# A nanobody against a Streptomyces carrier domain

Let's begin with the surface our binder covers: a helical face, where exposed hydrophobic side chains lie among polar and charged ones, together with the loops nearby. It belongs to a carrier domain-containing protein from Streptomyces.

Here is the target: MLDTEFEKILLTVLRTSASETPLGPDSDLRAAGLSSIGTIDLLMRLEERYGVKFPDSALNGRTFATPRALWDVLETYRAKA

And here is the starting nanobody: QVQLVESGGGSVQAGGSLRLSCAASGVPMSEYEMGWFRQAPGKQREFVAAILWSGGNTYYADSVKGRFTITRDNAKNTMYLQMDSLKPEDTAVYYCNAVRRGPGGPLPVYWGQGTQVTVSS

Numbering runs sequentially along each chain, with no antibody scheme. Every structure and every change in binding you will meet is computed, and none is confirmed by measurement.

At the outset, the binder's framework residues F37, F47 and W111 cover a patch formed by the target's I37, I40, D41 and M44. Binder CDR1 meets the target's S36 and I37, while CDR3 runs along its L59 and G61. We compare each mutant with the parent sequence, meaning the best design so far.

## R101Y

In terms of predicted binding, R101Y puts the binder on par with the parent sequence. In CDR3, R101 sits near the target's R30, positive beside positive. Tyrosine removes that pairing, rests against R30 and S36, and hydrogen-bonds to S36 through backbone. The chemistry looks friendlier, yet brings no clear gain, so we keep the parent.

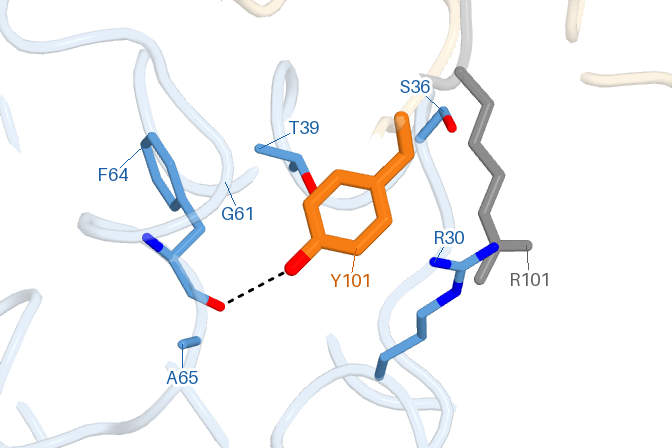
R101Y near the target's R30 and S36, with the old side chain gray, the new one orange and target residues blue. Dashes in these pictures mark polar contacts in a single prediction; the discussion ignores those that don't recur across predictions.

## E33D and R101Y

E33D with R101Y appears inconsequential for predicted binding. In CDR1, E33 hydrogen-bonds to the backbone of the target's S36 and I37. The shorter aspartate bonds to S36 and touches both, while the binder's Y101 again lies against the target's R30 and S36. This seems an even exchange, and the parent stays.

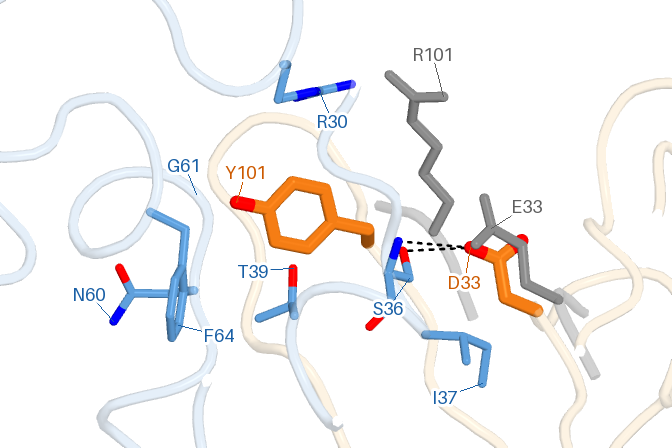
E33D and R101Y with the target's R30, S36 and I37.

## E33Q, L52V, G104N and G105S

The predicted affinity conferred by E33Q, L52V, G104N and G105S trails that of the parent sequence. No reliable pose emerges, so we reason from the old contacts. E33Q removes a backbone-binding charge, L52V shortens CDR2's contact with the target's S35, and CDR3 loses flexible glycines beside the target's G61. Any of these could be responsible.

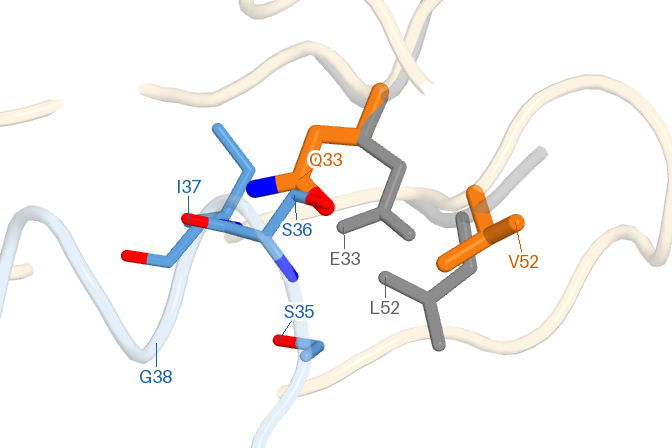
E33Q and L52V laid onto the parent's pose, beside the target's S35, S36 and I37.

## A50P and V99L

Carrying A50P and V99L, the modelled complex appears less stable than the parent's, and its arrangement is uncertain. A50 in CDR2 and V99 in CDR3 both touch the target's I37, with V99 also meeting S36. Proline may distort the binder's strand, or leucine may crowd the contact.

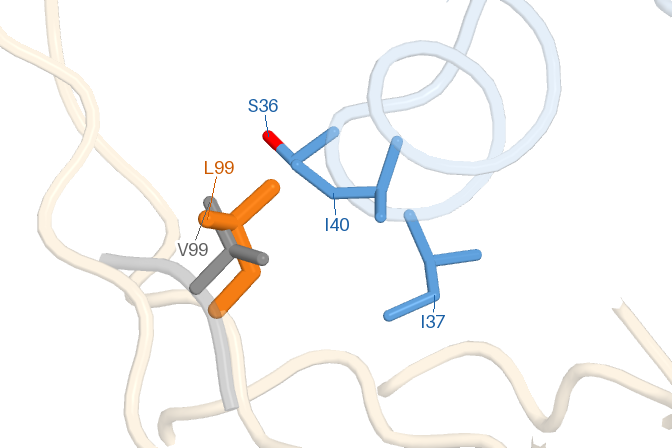
V99L beside the target's S36, I37 and I40.

## E33Q, G35R, P106R and L107F

With E33Q, G35R, P106R and L107F, the binder is predicted to hold the target far less firmly. The model cannot place it with confidence. Besides losing the acid at 33, it gains bulky arginines where it only grazed the target's I37, L59 and N60. A ring also replaces the CDR3 leucine that lay against the target's L59. Crowding is plausible, but we cannot single out an edit.

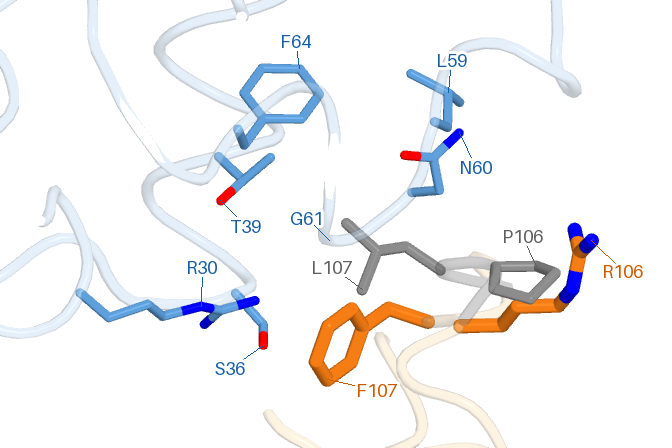
L107F and P106R laid onto the parent's pose, near the target's L59, N60 and G61.

## R100L

Here's my read on the prediction for R100L: probably no real difference in affinity. Neither side chain at this CDR3 position makes lasting contact with the target. The neighboring R101 no longer sits close to the target's R30, with no evident benefit. We still have our original parent.

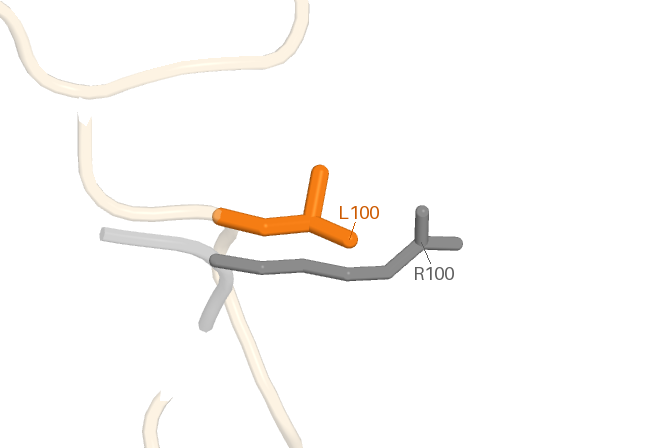
R100L, with no target residue close enough to draw.

## E33D, M34I, R101Y and V109S

For binding the target, the prediction is that E33D, M34I, R101Y and V109S make the binder superior to the parent sequence. D33 now bonds to the backbone of the target's S36 and I37. These begin a helix, where free backbone NH groups typically welcome a carboxylate. The binder's Y101 hydrogen-bonds to the target's R30 and, through backbone, to S36.

Remember that E33D and R101Y together were neutral, so M34I or V109S presumably contributes. The contacts don't say how. In CDR1, position 34 only brushes the target's I37 before and after, and in CDR3, serine gives up most of valine's contact with the target's I40. All four edits go forward.

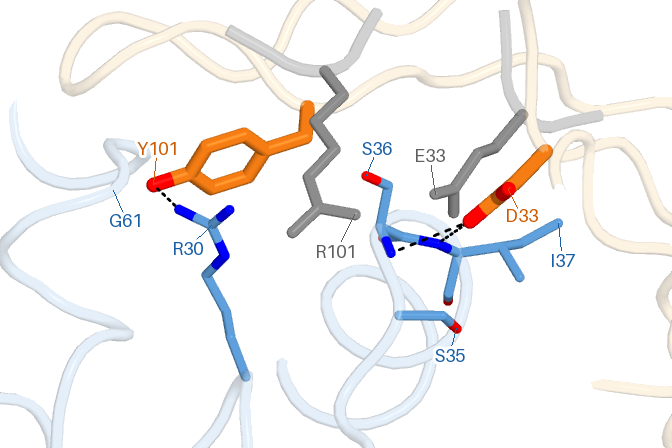
E33D and R101Y with the target's R30, S35, S36 and I37.

## R100L in the D33 and Y101 background

R100L appears detrimental to predicted binding. In this parent, R100 grazes the target's S36, and leucine loses that touch. So faint a contact explains little; perhaps arginine supports the remodelled CDR3. Notice that the same edit was neutral earlier: background matters. We keep R100.

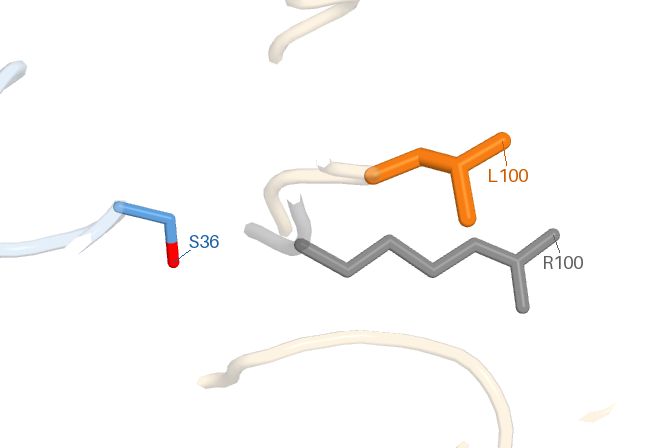
R100L beside the target's S36.

## L52R

The predicted affinity conferred by L52R falls far behind that of the parent sequence, and no convincing pose is found. Leucine in CDR2 rested against the target's S35. Because this edit stands alone, we can assign the loss to it. A long, charged side chain presumably fits this spot poorly.

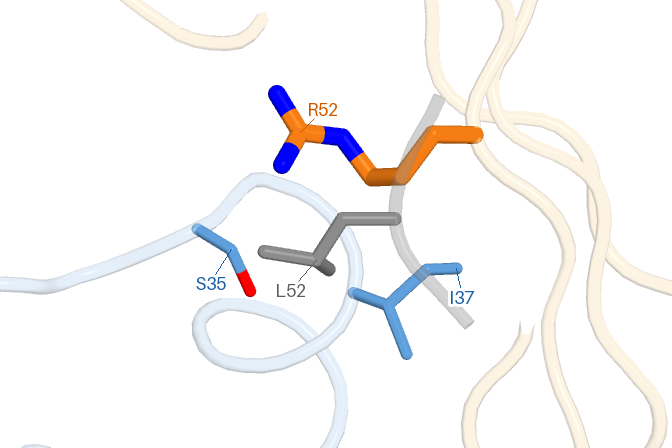
L52R near the target's S35 and I37.

## A50T and S109A

Carrying A50T and S109A, the modelled complex appears much less stable than the parent's. Threonine brings a branched, polar group to where alanine met the target's I37, and S109A removes a hydroxyl near the target's I40. Without a trustworthy pose, either remains a suspect.

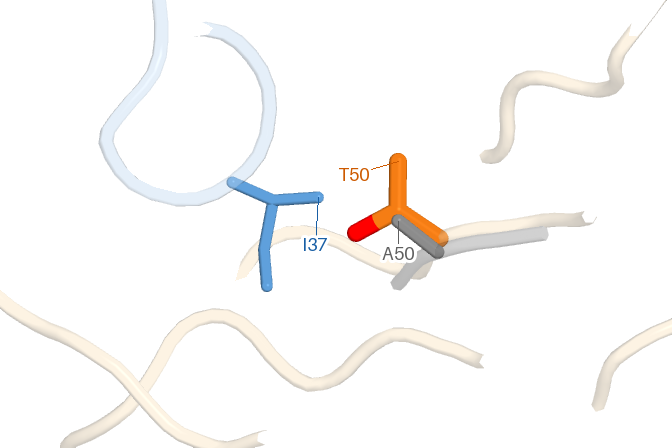
A50T beside the target's I37.

## A50W, Y59D and R100Y

With A50W, Y59D and R100Y, the binder is expected to grip the target much less firmly, and its placement is unresolved. Tryptophan's rigid rings may not fit against the target's I37. The other edits replace glancing contacts, from CDR2's Y59 to the target's T16 and from R100 to its S36, and may share the blame.

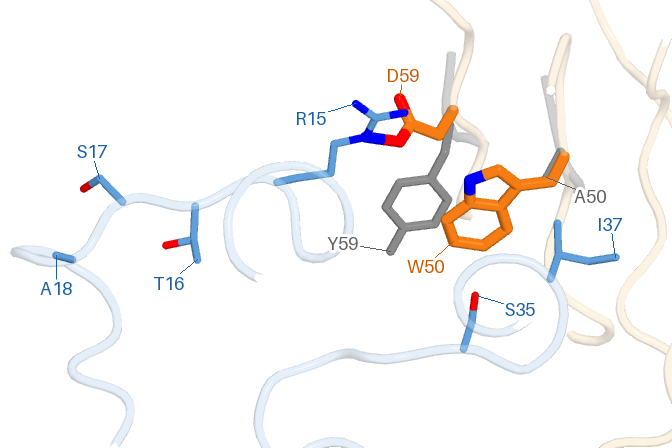
A50W and Y59D near the target's R15, T16 and I37.

## D33H and L107D

My read on the prediction for D33H with L107D: probably a large loss in affinity. There is no dependable pose to inspect. Histidine removes the carboxylate that met the target's S36 and I37 backbone. Aspartate puts a charge where leucine lay against the target's T39 and bonded, backbone to backbone, with its L59. Both changes look chemically costly.

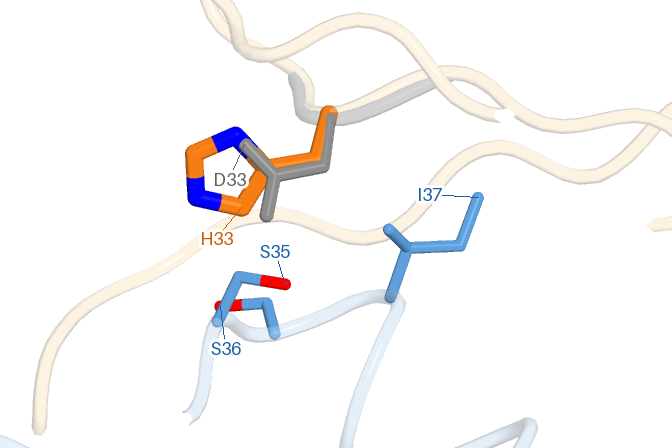
D33H laid onto the parent's pose, beside the target's S35, S36 and I37.

## P106I

In terms of modelled binding, P106I makes the binder superior to the parent sequence. Proline only skims the target's L59 and N60, and isoleucine makes no lasting contact, so look at the rest of the interface. The binder's D33 and V99 gain hydrogen bonds to the target's S36, and Y101 trades its bond there for one to the target's L34 backbone. The binder's L107 loses its backbone bond to the target's L59. I infer that removing proline lets CDR3 settle differently. This is our new parent.

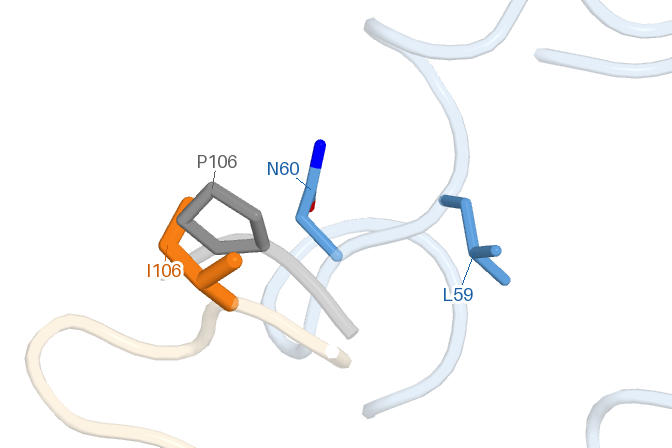
P106I near the target's L59 and N60.

## G55D and P108L

G55D with P108L appears beneficial to predicted binding. Neither position, in CDR2 and CDR3 respectively, steadily touches the target before or after. Elsewhere, the binder's Y101 switches its hydrogen bond from the target's L34 to T39, and L107 leaves the target's N60. The effect may come through loop shape, though the contacts don't settle it. We carry both edits forward.

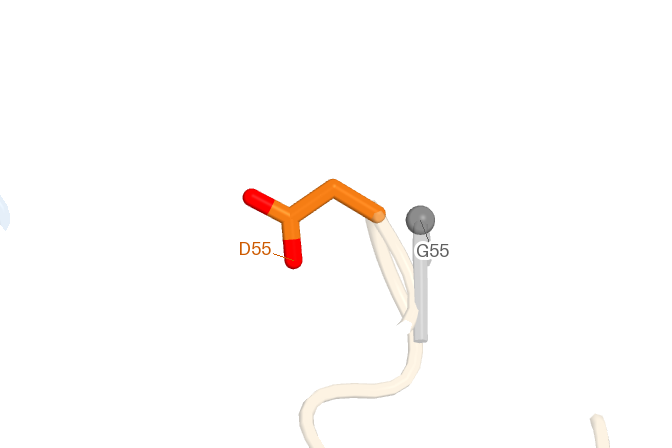
G55D, with no target residue near enough to show.

## S54A and R100L

The predicted affinity conferred by S54A and R100L trails that of the parent sequence. Position 54 in CDR2 stays clear of the target, and position 100 skims the target's S36 either way. The binder's S109 even gains contact with the target's I40. The contacts leave this loss unexplained, although it echoes the previous R100L result.

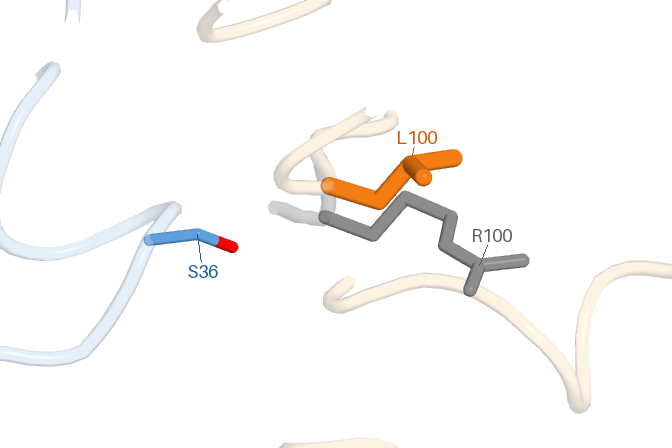
R100L next to the target's S36.

## A50M, G102S and G104S

Carrying A50M, G102S and G104S, the modelled complex appears more stable than the parent's. Methionine keeps alanine's contact with the target's I37. Being unbranched and flexible, it may adapt where proline, threonine and tryptophan might not. The CDR3 serines, like the glycines they replace, make no sustained contact, but could steady the loop. The binder's Y101 trades its bond to the target's T39 for contact with G61, and S109 settles against the target's I40. The three edits share the credit and enter the parent.

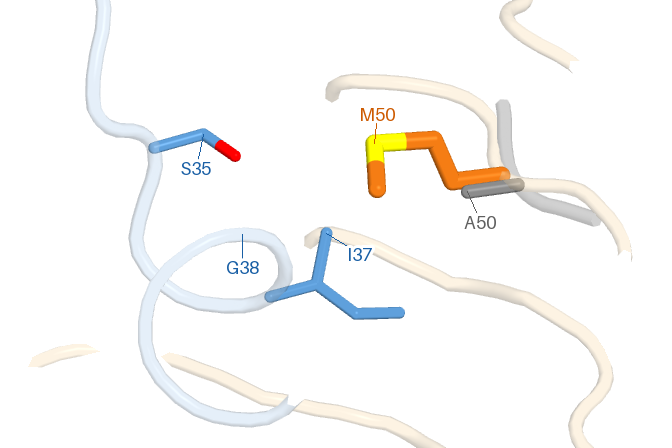
A50M with the target's S35, I37 and G38.

## G35K, Y59M, L107E and S109N

With G35K, Y59M, L107E and S109N, the binder is predicted to hold the target far more weakly. No pose is well supported. The binder's L107 had nestled among the target's S36, T39, I40 and L59, a setting that probably disfavors glutamate. Lysine adds bulk near the target's I37, while Y59M and S109N alter contacts with its R15 and I40.

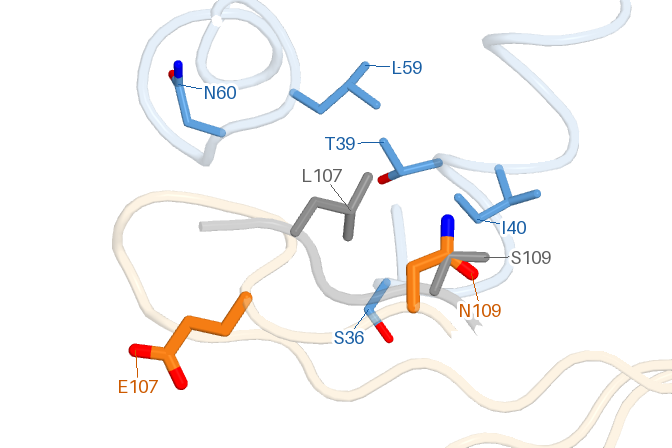
L107E and S109N laid onto the parent's pose, near the target's T39, I40 and L59.

## L52Q, Y59E, R100Q and I106E

My read on the prediction for L52Q, Y59E, R100Q and I106E: probably a loss in affinity. The binder's E59 forms a salt bridge with the target's R15, where tyrosine simply rested. Q52 still meets the target's S35, E106 still skims its L59 and N60, and Q100 drifts from its S36. However, D33 loses its bond and contact with the target's I37, and V99 its bond to S36. Those losses may outweigh an exposed salt bridge, and the parent stays.

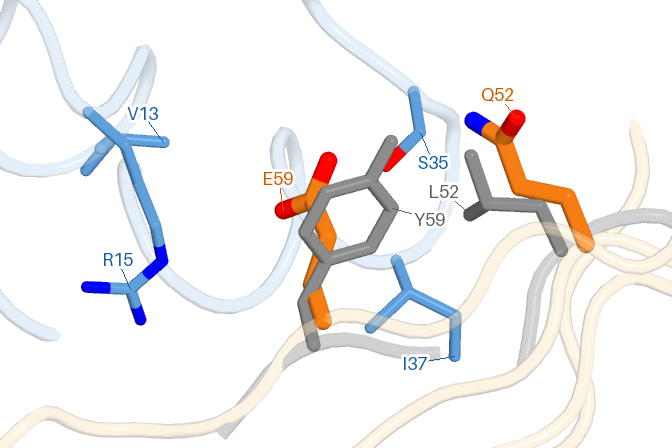
L52Q and Y59E with the target's R15, S35 and I37.

## What this target wants from a binder

Our best design carries E33D, M34I, A50M, G55D, R101Y, G102S, G104S, P106I, P108L and V109S. It is predicted to bind far better than the start, with a confidently modelled interface.

Here is its sequence: QVQLVESGGGSVQAGGSLRLSCAASGVPMSEYDIGWFRQAPGKQREFVAMILWSDGNTYYADSVKGRFTITRDNAKNTMYLQMDSLKPEDTAVYYCNAVRYSPSGILLSYWGQGTQVTVSS

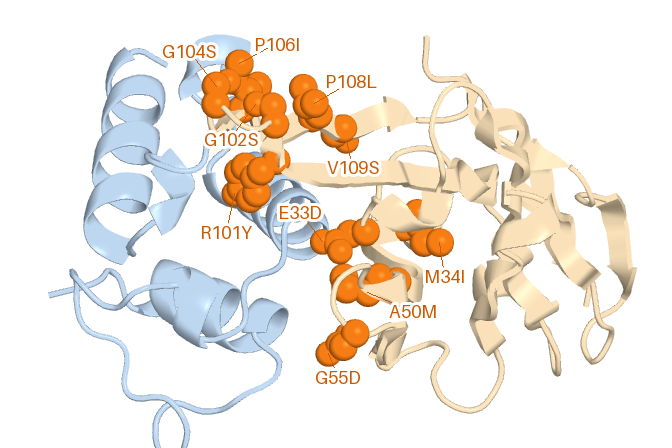
The final complex, with the target pale blue, the binder pale orange and side chains that differ from the start as orange spheres.

The predictions favor hydrophobic cover for the target's I37, I40 and M44, supplied by the binder's F37, M50, V99, L107 and W111. The framework contacts were never varied, so their importance is inferred from the structure. The models also favor an acid at binder position 33, facing the target's S36 and I37 backbone, and leucine at 52, against its S35.

In CDR3, they favor arginine at 100 in the later backgrounds, and tyrosine at 101 beside the target's R30, though only alongside other edits. The binder's G105 and L107 pair backbone to backbone with the target's G61 and L59. Isoleucine is preferred to proline at binder position 106, so residues with little contact deserve attention too.

As for what to avoid, the clearest predicted penalty is arginine at binder position 52. Long, basic residues at 35, acids at 107 and loss of the acid at 33 also accompany predicted losses, always in combination with other edits.